# Mutating an antibody Fv against RnfH

Target, protein RnfH from Cereibacter sphaeroides: MIVGVAYAKPTVQVWKHVDVPEGTSAREAIERSGLLAQFPEIDLEVNKVGIFGAICPLDRTLAEGDRVEIYRPIHPEAELLEKKR

Starting Fv: VH: EVQLVQSGAEVKKPGASVKVSCKASGYTITDYATHWVRQAPGQGLEWIGGIGLLFGTTKYRQKFQGRVTMTADTSTSTVYMELSSLRSEDTAVYYCARGLGSLYVSNGISSFGVWGQGTLVTVSS VL: DVQVTQSPSSLSASVGDRVTITCRSSQSLPEEYDLAQFSWYLHKPGKAPQLLIYEASKRASGVPDRFSGSGSGTDFTLTISSLQPEDFATYYCMQAYDGIWTFGQGTKVEIK

Here is the predicted structure of the unmutated complex.
Amino acid sequence: MIVGVAYAKPTVQVWKHVDVPEGTSAREAIERSGLLAQFPEIDLEVNKVGIFGAICPLDRTLAEGDRVEIYRPIHPEAELLEKKR
Amino acid sequence: EVQLVQSGAEVKKPGASVKVSCKASGYTITDYATHWVRQAPGQGLEWIGGIGLLFGTTKYRQKFQGRVTMTADTSTSTVYMELSSLRSEDTAVYYCARGLGSLYVSNGISSFGVWGQGTLVTVSS
Amino acid sequence: DVQVTQSPSSLSASVGDRVTITCRSSQSLPEEYDLAQFSWYLHKPGKAPQLLIYEASKRASGVPDRFSGSGSGTDFTLTISSLQPEDFATYYCMQAYDGIWTFGQGTKVEIK
Repeated sequence: MIVGVAYAKPTVQVWKHVDVPEGTSAREAIERSGLLAQFPEIDLEVNKVGIFGAICPLDRTLAEGDRVEIYRPIHPEAELLEKKR
Repeated sequence: EVQLVQSGAEVKKPGASVKVSCKASGYTITDYATHWVRQAPGQGLEWIGGIGLLFGTTKYRQKFQGRVTMTADTSTSTVYMELSSLRSEDTAVYYCARGLGSLYVSNGISSFGVWGQGTLVTVSS
Repeated sequence: DVQVTQSPSSLSASVGDRVTITCRSSQSLPEEYDLAQFSWYLHKPGKAPQLLIYEASKRASGVPDRFSGSGSGTDFTLTISSLQPEDFATYYCMQAYDGIWTFGQGTKVEIK
């Protein structure tokens, strides 16, 4: 099945498509995507993940066409100030 | 300051369509999800769907799938919701809402932090 | 799909009372993810809804400290420690799960 894995910050946005077996978890899809190597700042024990903006656990089984999104743990007010720069 | 300003009230016949606008100011609409929520008379709040322009994604509640389309015009900082094949039960106040957090962060991403003033849509014969 | 059941549907209270509103979700998630997916809103007739609590327990900017949220698993609570005249409104919880946002049915808080 084909699933997506996405990571974004104001300076860079990446969305990868990954062919994975049925029953693949969000964690497994992220690990197969190569994003952890591309972005060493990602730590799945710290960064939350979600599907379409709804936070989910890493062991969530994915369905065809799901996109796992990796989020940064920055407070909304601090993010607003960062973007005004 | 962050604001969402919606288009004015509409009166429609059954079977028609309505397109409600939501003009954003004080932020970049491509960085946040915009959601649409309605309240029919005497009823609670109901989520219709959302649009996230960062990756060009829309998501709709199943009951609206096929009748709702959400779009945006980044040049005017405006998000639109179009609801077709209107029925009398679609009479409601329609709100746009922005995520508290951006599409980049986990903090507040799943909550609605900024709301438009609402648009009354009346569907009557 | 997720169902979110809010109780009570209405209550009567006096200024100064402690008010407790609960929501129960049909979908349980690990504690840390449940907190991230619940929020509470205040809604008055003729006005836009207002975010009070996000991530189950965090107050939104400008929300007075008399509002607090708690909960885990399937059960979530909004508490108003000392009800004020401006707090008479309808309150909604909301859960985000699986890319879908679901509101509770609402709790109307009325003056006694």

HC and LC mark the binder's heavy and light chains, and numbering is sequential along each chain. Every structure here is modelled, and every effect on binding comes from computation rather than experiment.

At the start, CDR-H2 lies against target strand residues including A8, Q13, W15 and R67. CDR-H3 runs along target Y71 to I74, pairing with the backbone of R72. Both chains meet the target loop from F52 to P57.

## Step 1: HC V105Y

HC V105Y, in CDR-H3, is predicted to improve binding and becomes the running best. Valine rests against target R72, I74 and E79, whereas tyrosine concentrates on R72, both packing and hydrogen bonding. An aromatic ring with a polar tip plausibly suits arginine better than a small aliphatic group does.

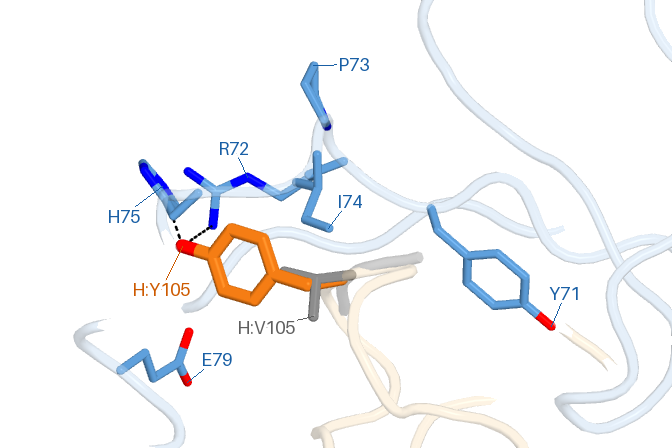
HC V105Y near target R72, I74 and E79, with the old side chain gray, the new one orange and target residues blue. Each close-up shows one of several predicted models, with close polar atoms joined by dashes; the text goes by what most predictions agree on, which may be fewer bonds.

## Step 2: HC F55T, I109V, S110Y

HC F55T in CDR-H2, with I109V and S110Y in CDR-H3, gives a large predicted loss. The complex can no longer be modelled reliably, so only the old contacts offer clues. HC F55 covers target A6 to A8, HC I109 meets G53, I55 and Y71, and HC S110 hydrogen bonds to the G53 backbone. Reduced hydrophobic cover or crowding by tyrosine could be responsible.

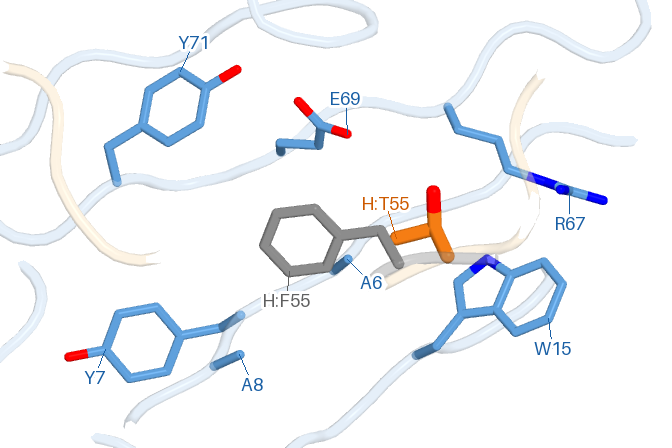
HC F55T beside target A6, Y7, A8 and R67.

## Step 3: HC G108Y

With HC G108Y in CDR-H3, predicted affinity decreases. Glycine only grazes target L80, while tyrosine lies against E79 and E82 and hydrogen bonds to the E79 backbone. However, LC contacts with target A54, I55 and P57 are lost, which may outweigh the additions.

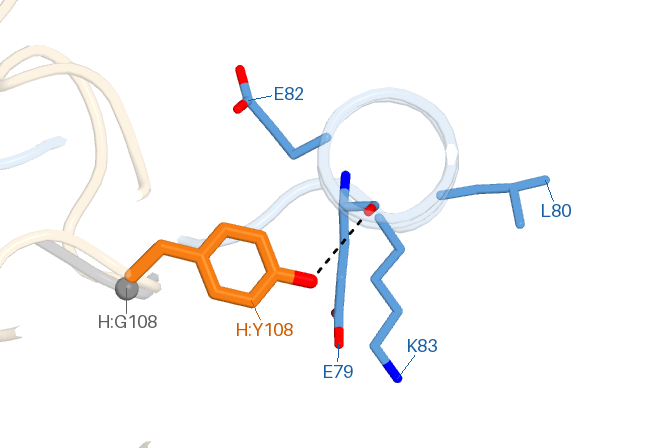
HC G108Y with target E79, L80 and E82.

## Step 4: HC Y104L, Y105D; LC S61E

HC Y104L and Y105D in CDR-H3, plus LC S61E in CDR-L2, are predicted to impair binding greatly. The pose shifts. HC L104 keeps target A8 but loses K9, P10 and the backbone pairing with R72. HC D105 makes no lasting contact, although its charge complements arginine. LC E61 gains a salt bridge to target R85, apparently too little to offset the loosened CDR-H3.

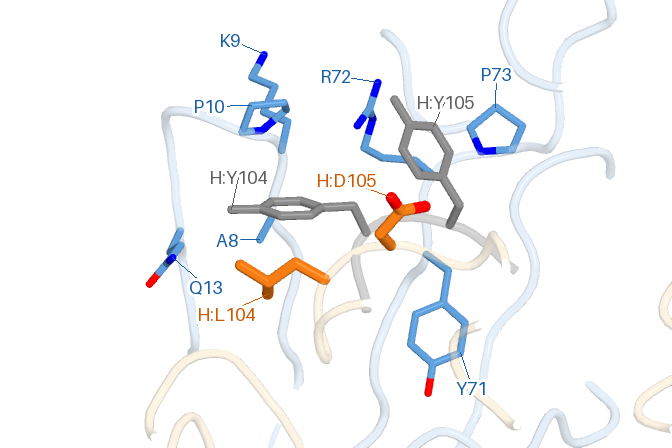
HC Y104L and Y105D near target A8, K9, P10 and R72.

## Step 5: HC L54W; LC S61D, W101M

HC L54W with LC S61D and W101M leaves predicted affinity about level, and the step 1 design stays. In CDR-H2, tryptophan adds target A6 to leucine's A8 and Q13. In CDR-L3, methionine gives up most of the packing on target F52 to A54. LC 61 remains out of contact. Opposing effects may cancel, or each may be small.

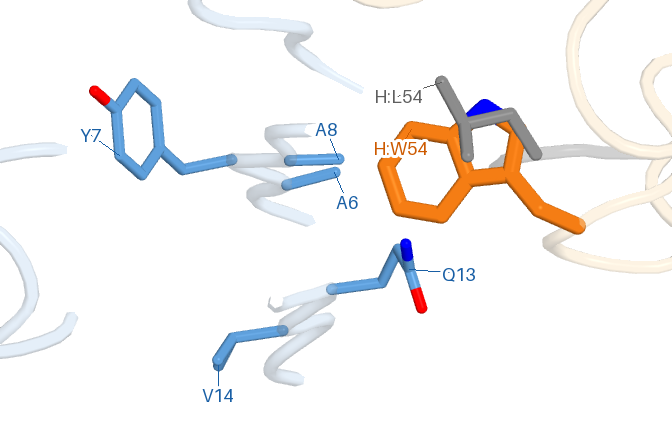
HC L54W beside target A6, A8 and Q13.

## Step 6: HC S106K, I109T; LC D98I

Combining HC S106K and I109T with LC D98I brings a large predicted loss. No dependable binding geometry emerges, but each mutation has a possible cost. Lysine replaces a serine lying against positively charged target K48, threonine brings polarity beside target I55 and Y71, and isoleucine cannot keep the CDR-L3 salt bridge to target R60.

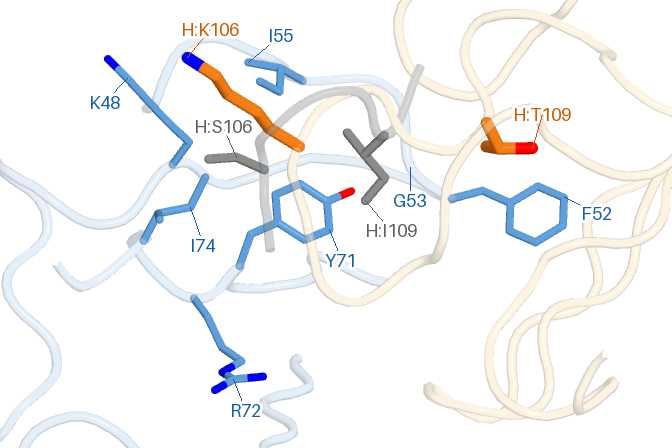
HC S106K and I109T with target K48, I55 and Y71.

## Step 7: HC G52V, K59L, I109H

HC G52V, K59L and I109H together are predicted to impair binding. In CDR-H2, V52 loses glycine's faint contact with target F52, while L59 packs there as lysine does. HC H109 adds hydrogen bonds to target Y71 and the G53 backbone, but the pose shifts and HC L54 leaves target A8 and Q13. That displacement may cost more than the new bonds return.

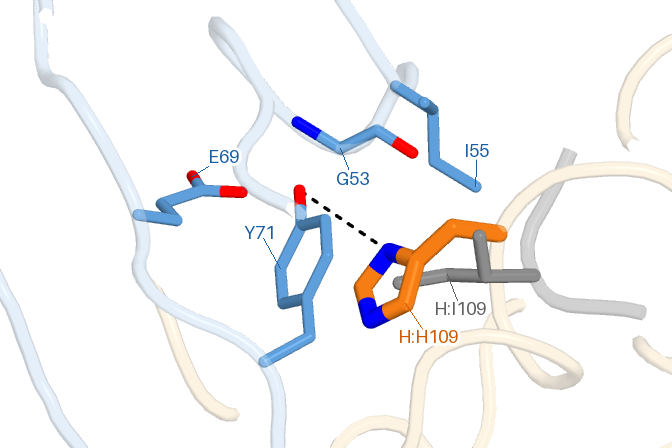
HC I109H among target G53, I55 and Y71.

## Step 8: HC N107F

HC N107F, in CDR-H3, makes little difference to predicted binding and is not kept. Asparagine contacts target I74 and L80, and phenylalanine retains only I74. The larger ring seems to find no additional surface worth covering.

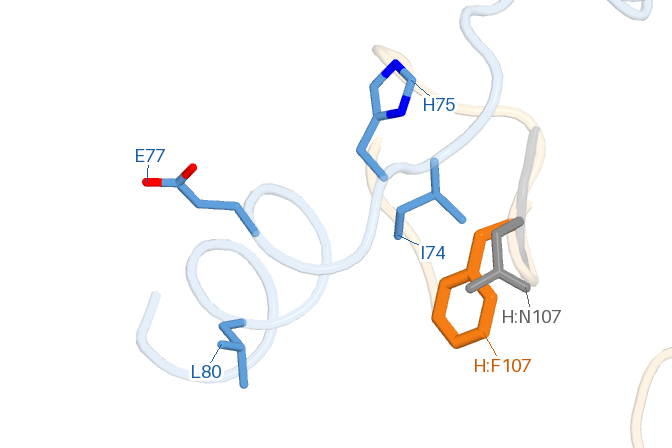
HC N107F near target I74 and L80.

## Step 9: LC K58Y

After LC K58Y in CDR-L2, predicted affinity is essentially unchanged, and the running best stands. Neither side chain holds a contact with the target. New CDR-H3 contacts with target E82 and R85 bring no evident benefit.

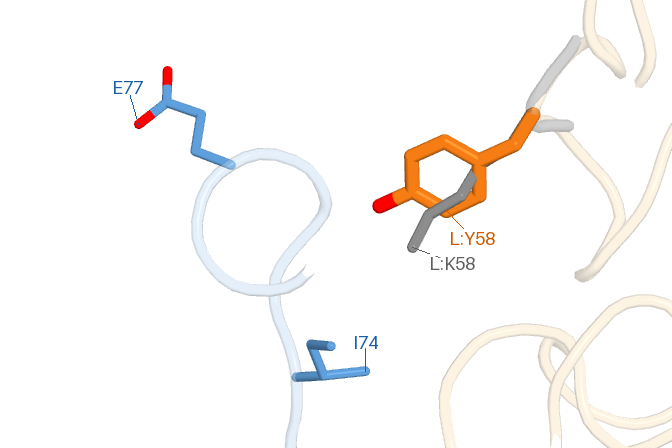
LC K58Y with target I74 and E77.

## Step 10: HC A33L, N107S; LC Q37N

HC A33L and N107S with LC Q37N yield a predicted gain, and all three enter the running best. In CDR-H1, leucine packs against target F52, which alanine hardly reaches. In CDR-L1, asparagine lies against target I55 and hydrogen bonds to its backbone, where glutamine has no stable contact in the step 1 design. HC S107 keeps target I74 but drops L80. A closer fit around the target's F52 loop is a likely reason, though no mutation is isolated.

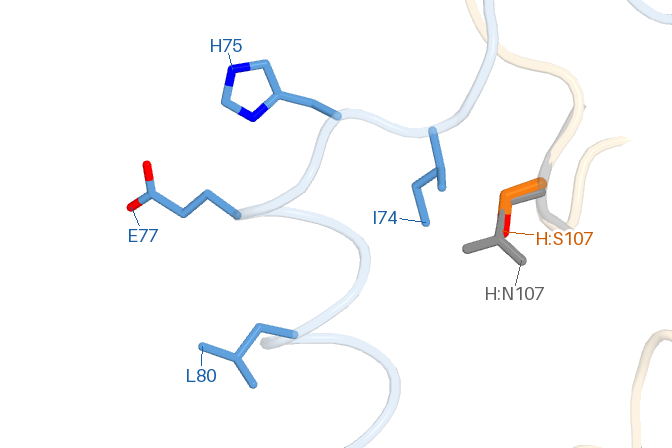
HC N107S beside target I74, H75 and L80.

## Step 11: HC I109L

HC I109L is about neutral for predicted binding, so the step 10 design remains. Leucine keeps target G53 and Y71 but releases I55. This suggests that the I55 contact is dispensable here when a hydrophobic side chain of the same size fills the position.

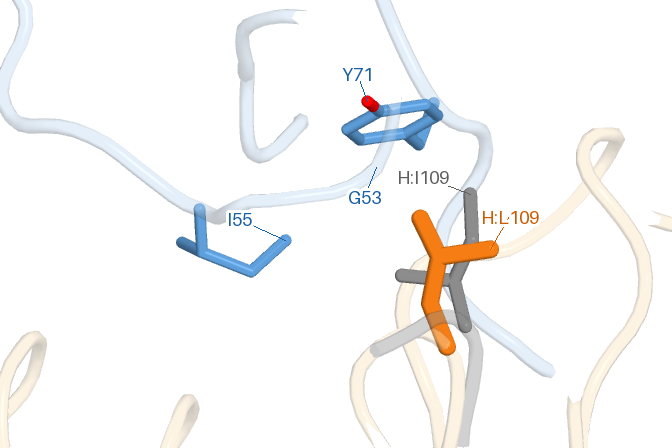
HC I109L with target G53, I55 and Y71.

## Step 12: HC G52P, K59L; LC N37R

With HC G52P and K59L plus LC N37R, predicted affinity decreases sharply. LC R37 merely brushes target I55 and loses the backbone hydrogen bond. HC P52 skims target R67 instead of F52, and HC L33 also loses F52, although HC L59 keeps it. Both chains' hold on this loop appears to suffer, perhaps from arginine's length and proline's rigidity.

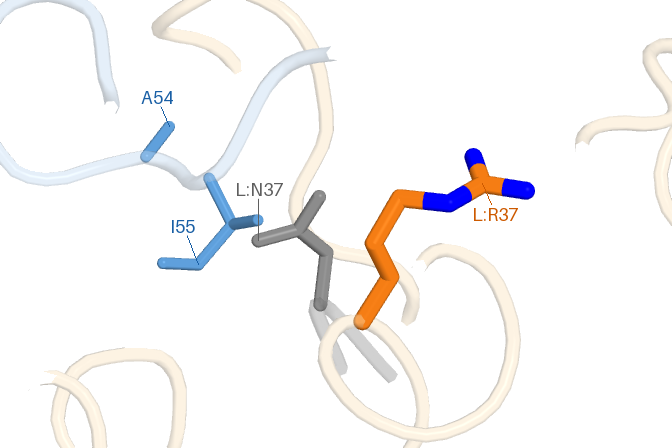
LC N37R near target A54 and I55.

## Step 13: HC G52Q, I109L; LC W101V

HC G52Q and I109L with LC W101V produce a slight predicted gain and become the running best. Glutamine packs against target F52 where glycine scarcely reaches, while valine gives up tryptophan's contacts with F52 and G53. HC L109 again keeps target G53 and Y71. Since I109L alone is neutral, the gain may reflect a handover of F52 packing from LC to HC.

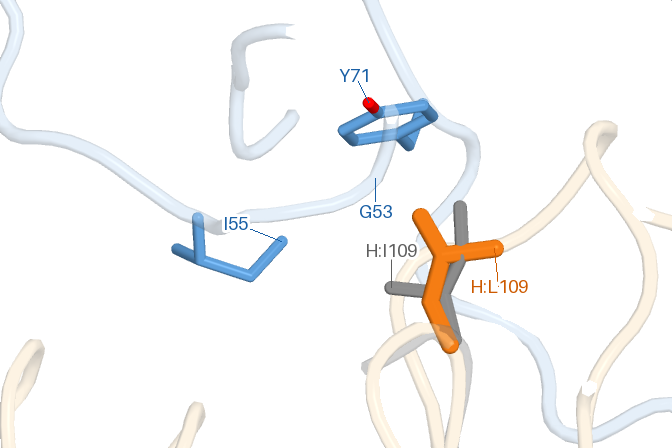
HC I109L beside target G53, I55 and Y71.

## Step 14: HC T30I; LC D34S, L35E

HC T30I in CDR-H1, with LC D34S and L35E in CDR-L1, leaves predicted binding much the same and is not carried forward. None of these positions engages the target steadily before or after, which fits the lack of effect.

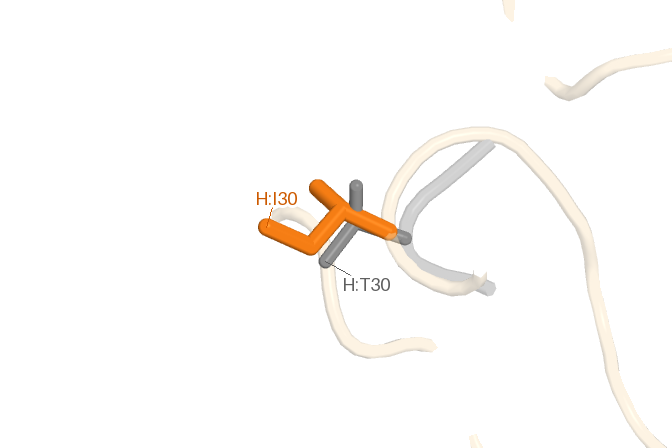
HC T30I, with no target residue close enough to draw.

## Step 15: LC N37L

LC N37L is predicted to impair binding and is dropped. Leucine is close to asparagine in size and still packs against target A54 and I55, but its side chain cannot hydrogen bond to the I55 backbone. That bond probably matters, although LC Y97 also loses its hold on target R60.

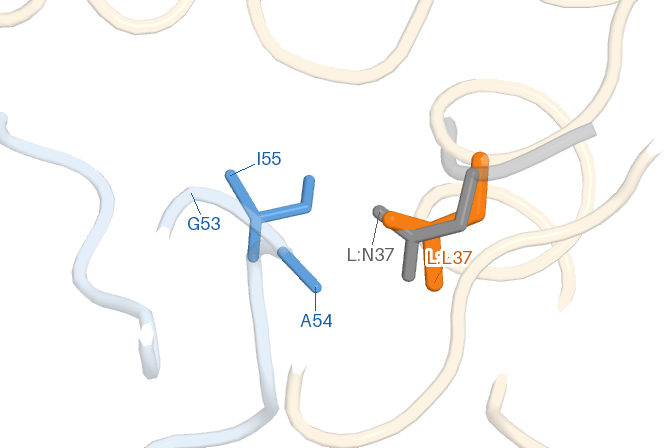
LC N37L with target G53, A54 and I55.

## The resulting design

The overall best is the step 13 design, with a confidently modelled interface and a large predicted gain over the start. It carries HC A33L, G52Q, V105Y, N107S and I109L, plus LC Q37N and W101V.

Final Fv: VH: EVQLVQSGAEVKKPGASVKVSCKASGYTITDYLTHWVRQAPGQGLEWIGGIQLLFGTTKYRQKFQGRVTMTADTSTSTVYMELSSLRSEDTAVYYCARGLGSLYYSSGLSSFGVWGQGTLVTVSS VL: DVQVTQSPSSLSASVGDRVTITCRSSQSLPEEYDLANFSWYLHKPGKAPQLLIYEASKRASGVPDRFSGSGSGTDFTLTISSLQPEDFATYYCMQAYDGIVTFGQGTKVEIK

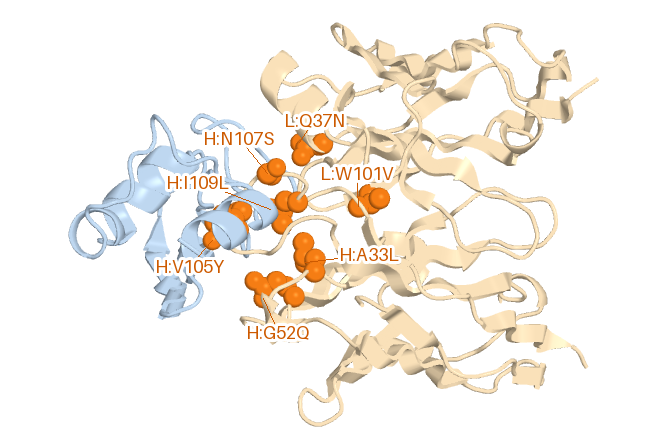
The final complex, with the target pale blue, the binder pale orange and side chains that differ from the start as orange spheres.

## What RnfH wants from a binder

The predictions favor tyrosine at HC 105 against target R72, and asparagine at LC 37 bonding to the target I55 backbone. Single mutations support both. Isoleucine and leucine serve about equally at HC 109, against target G53 and Y71.

Combined mutations give less certain guidance. They favor surrounding target F52 with HC L33 and Q52, and keeping aromatic HC F55 and Y104 on the strands, with Y104 also pairing with the R72 backbone. They also support a small HC S106 beside target K48 and an acidic LC D98 opposite target R60. HC 107 and LC 101 appear more tolerant.

The predictions disfavor tyrosine in place of HC G108, losing the hydrogen bond at LC 37, and combinations that strip the aromatics from HC 55, 104 or 105 or put valine or proline at HC 52. New contacts with the target's charged C-terminal stretch, E79 to R85, do not appear to compensate for disturbing the central site.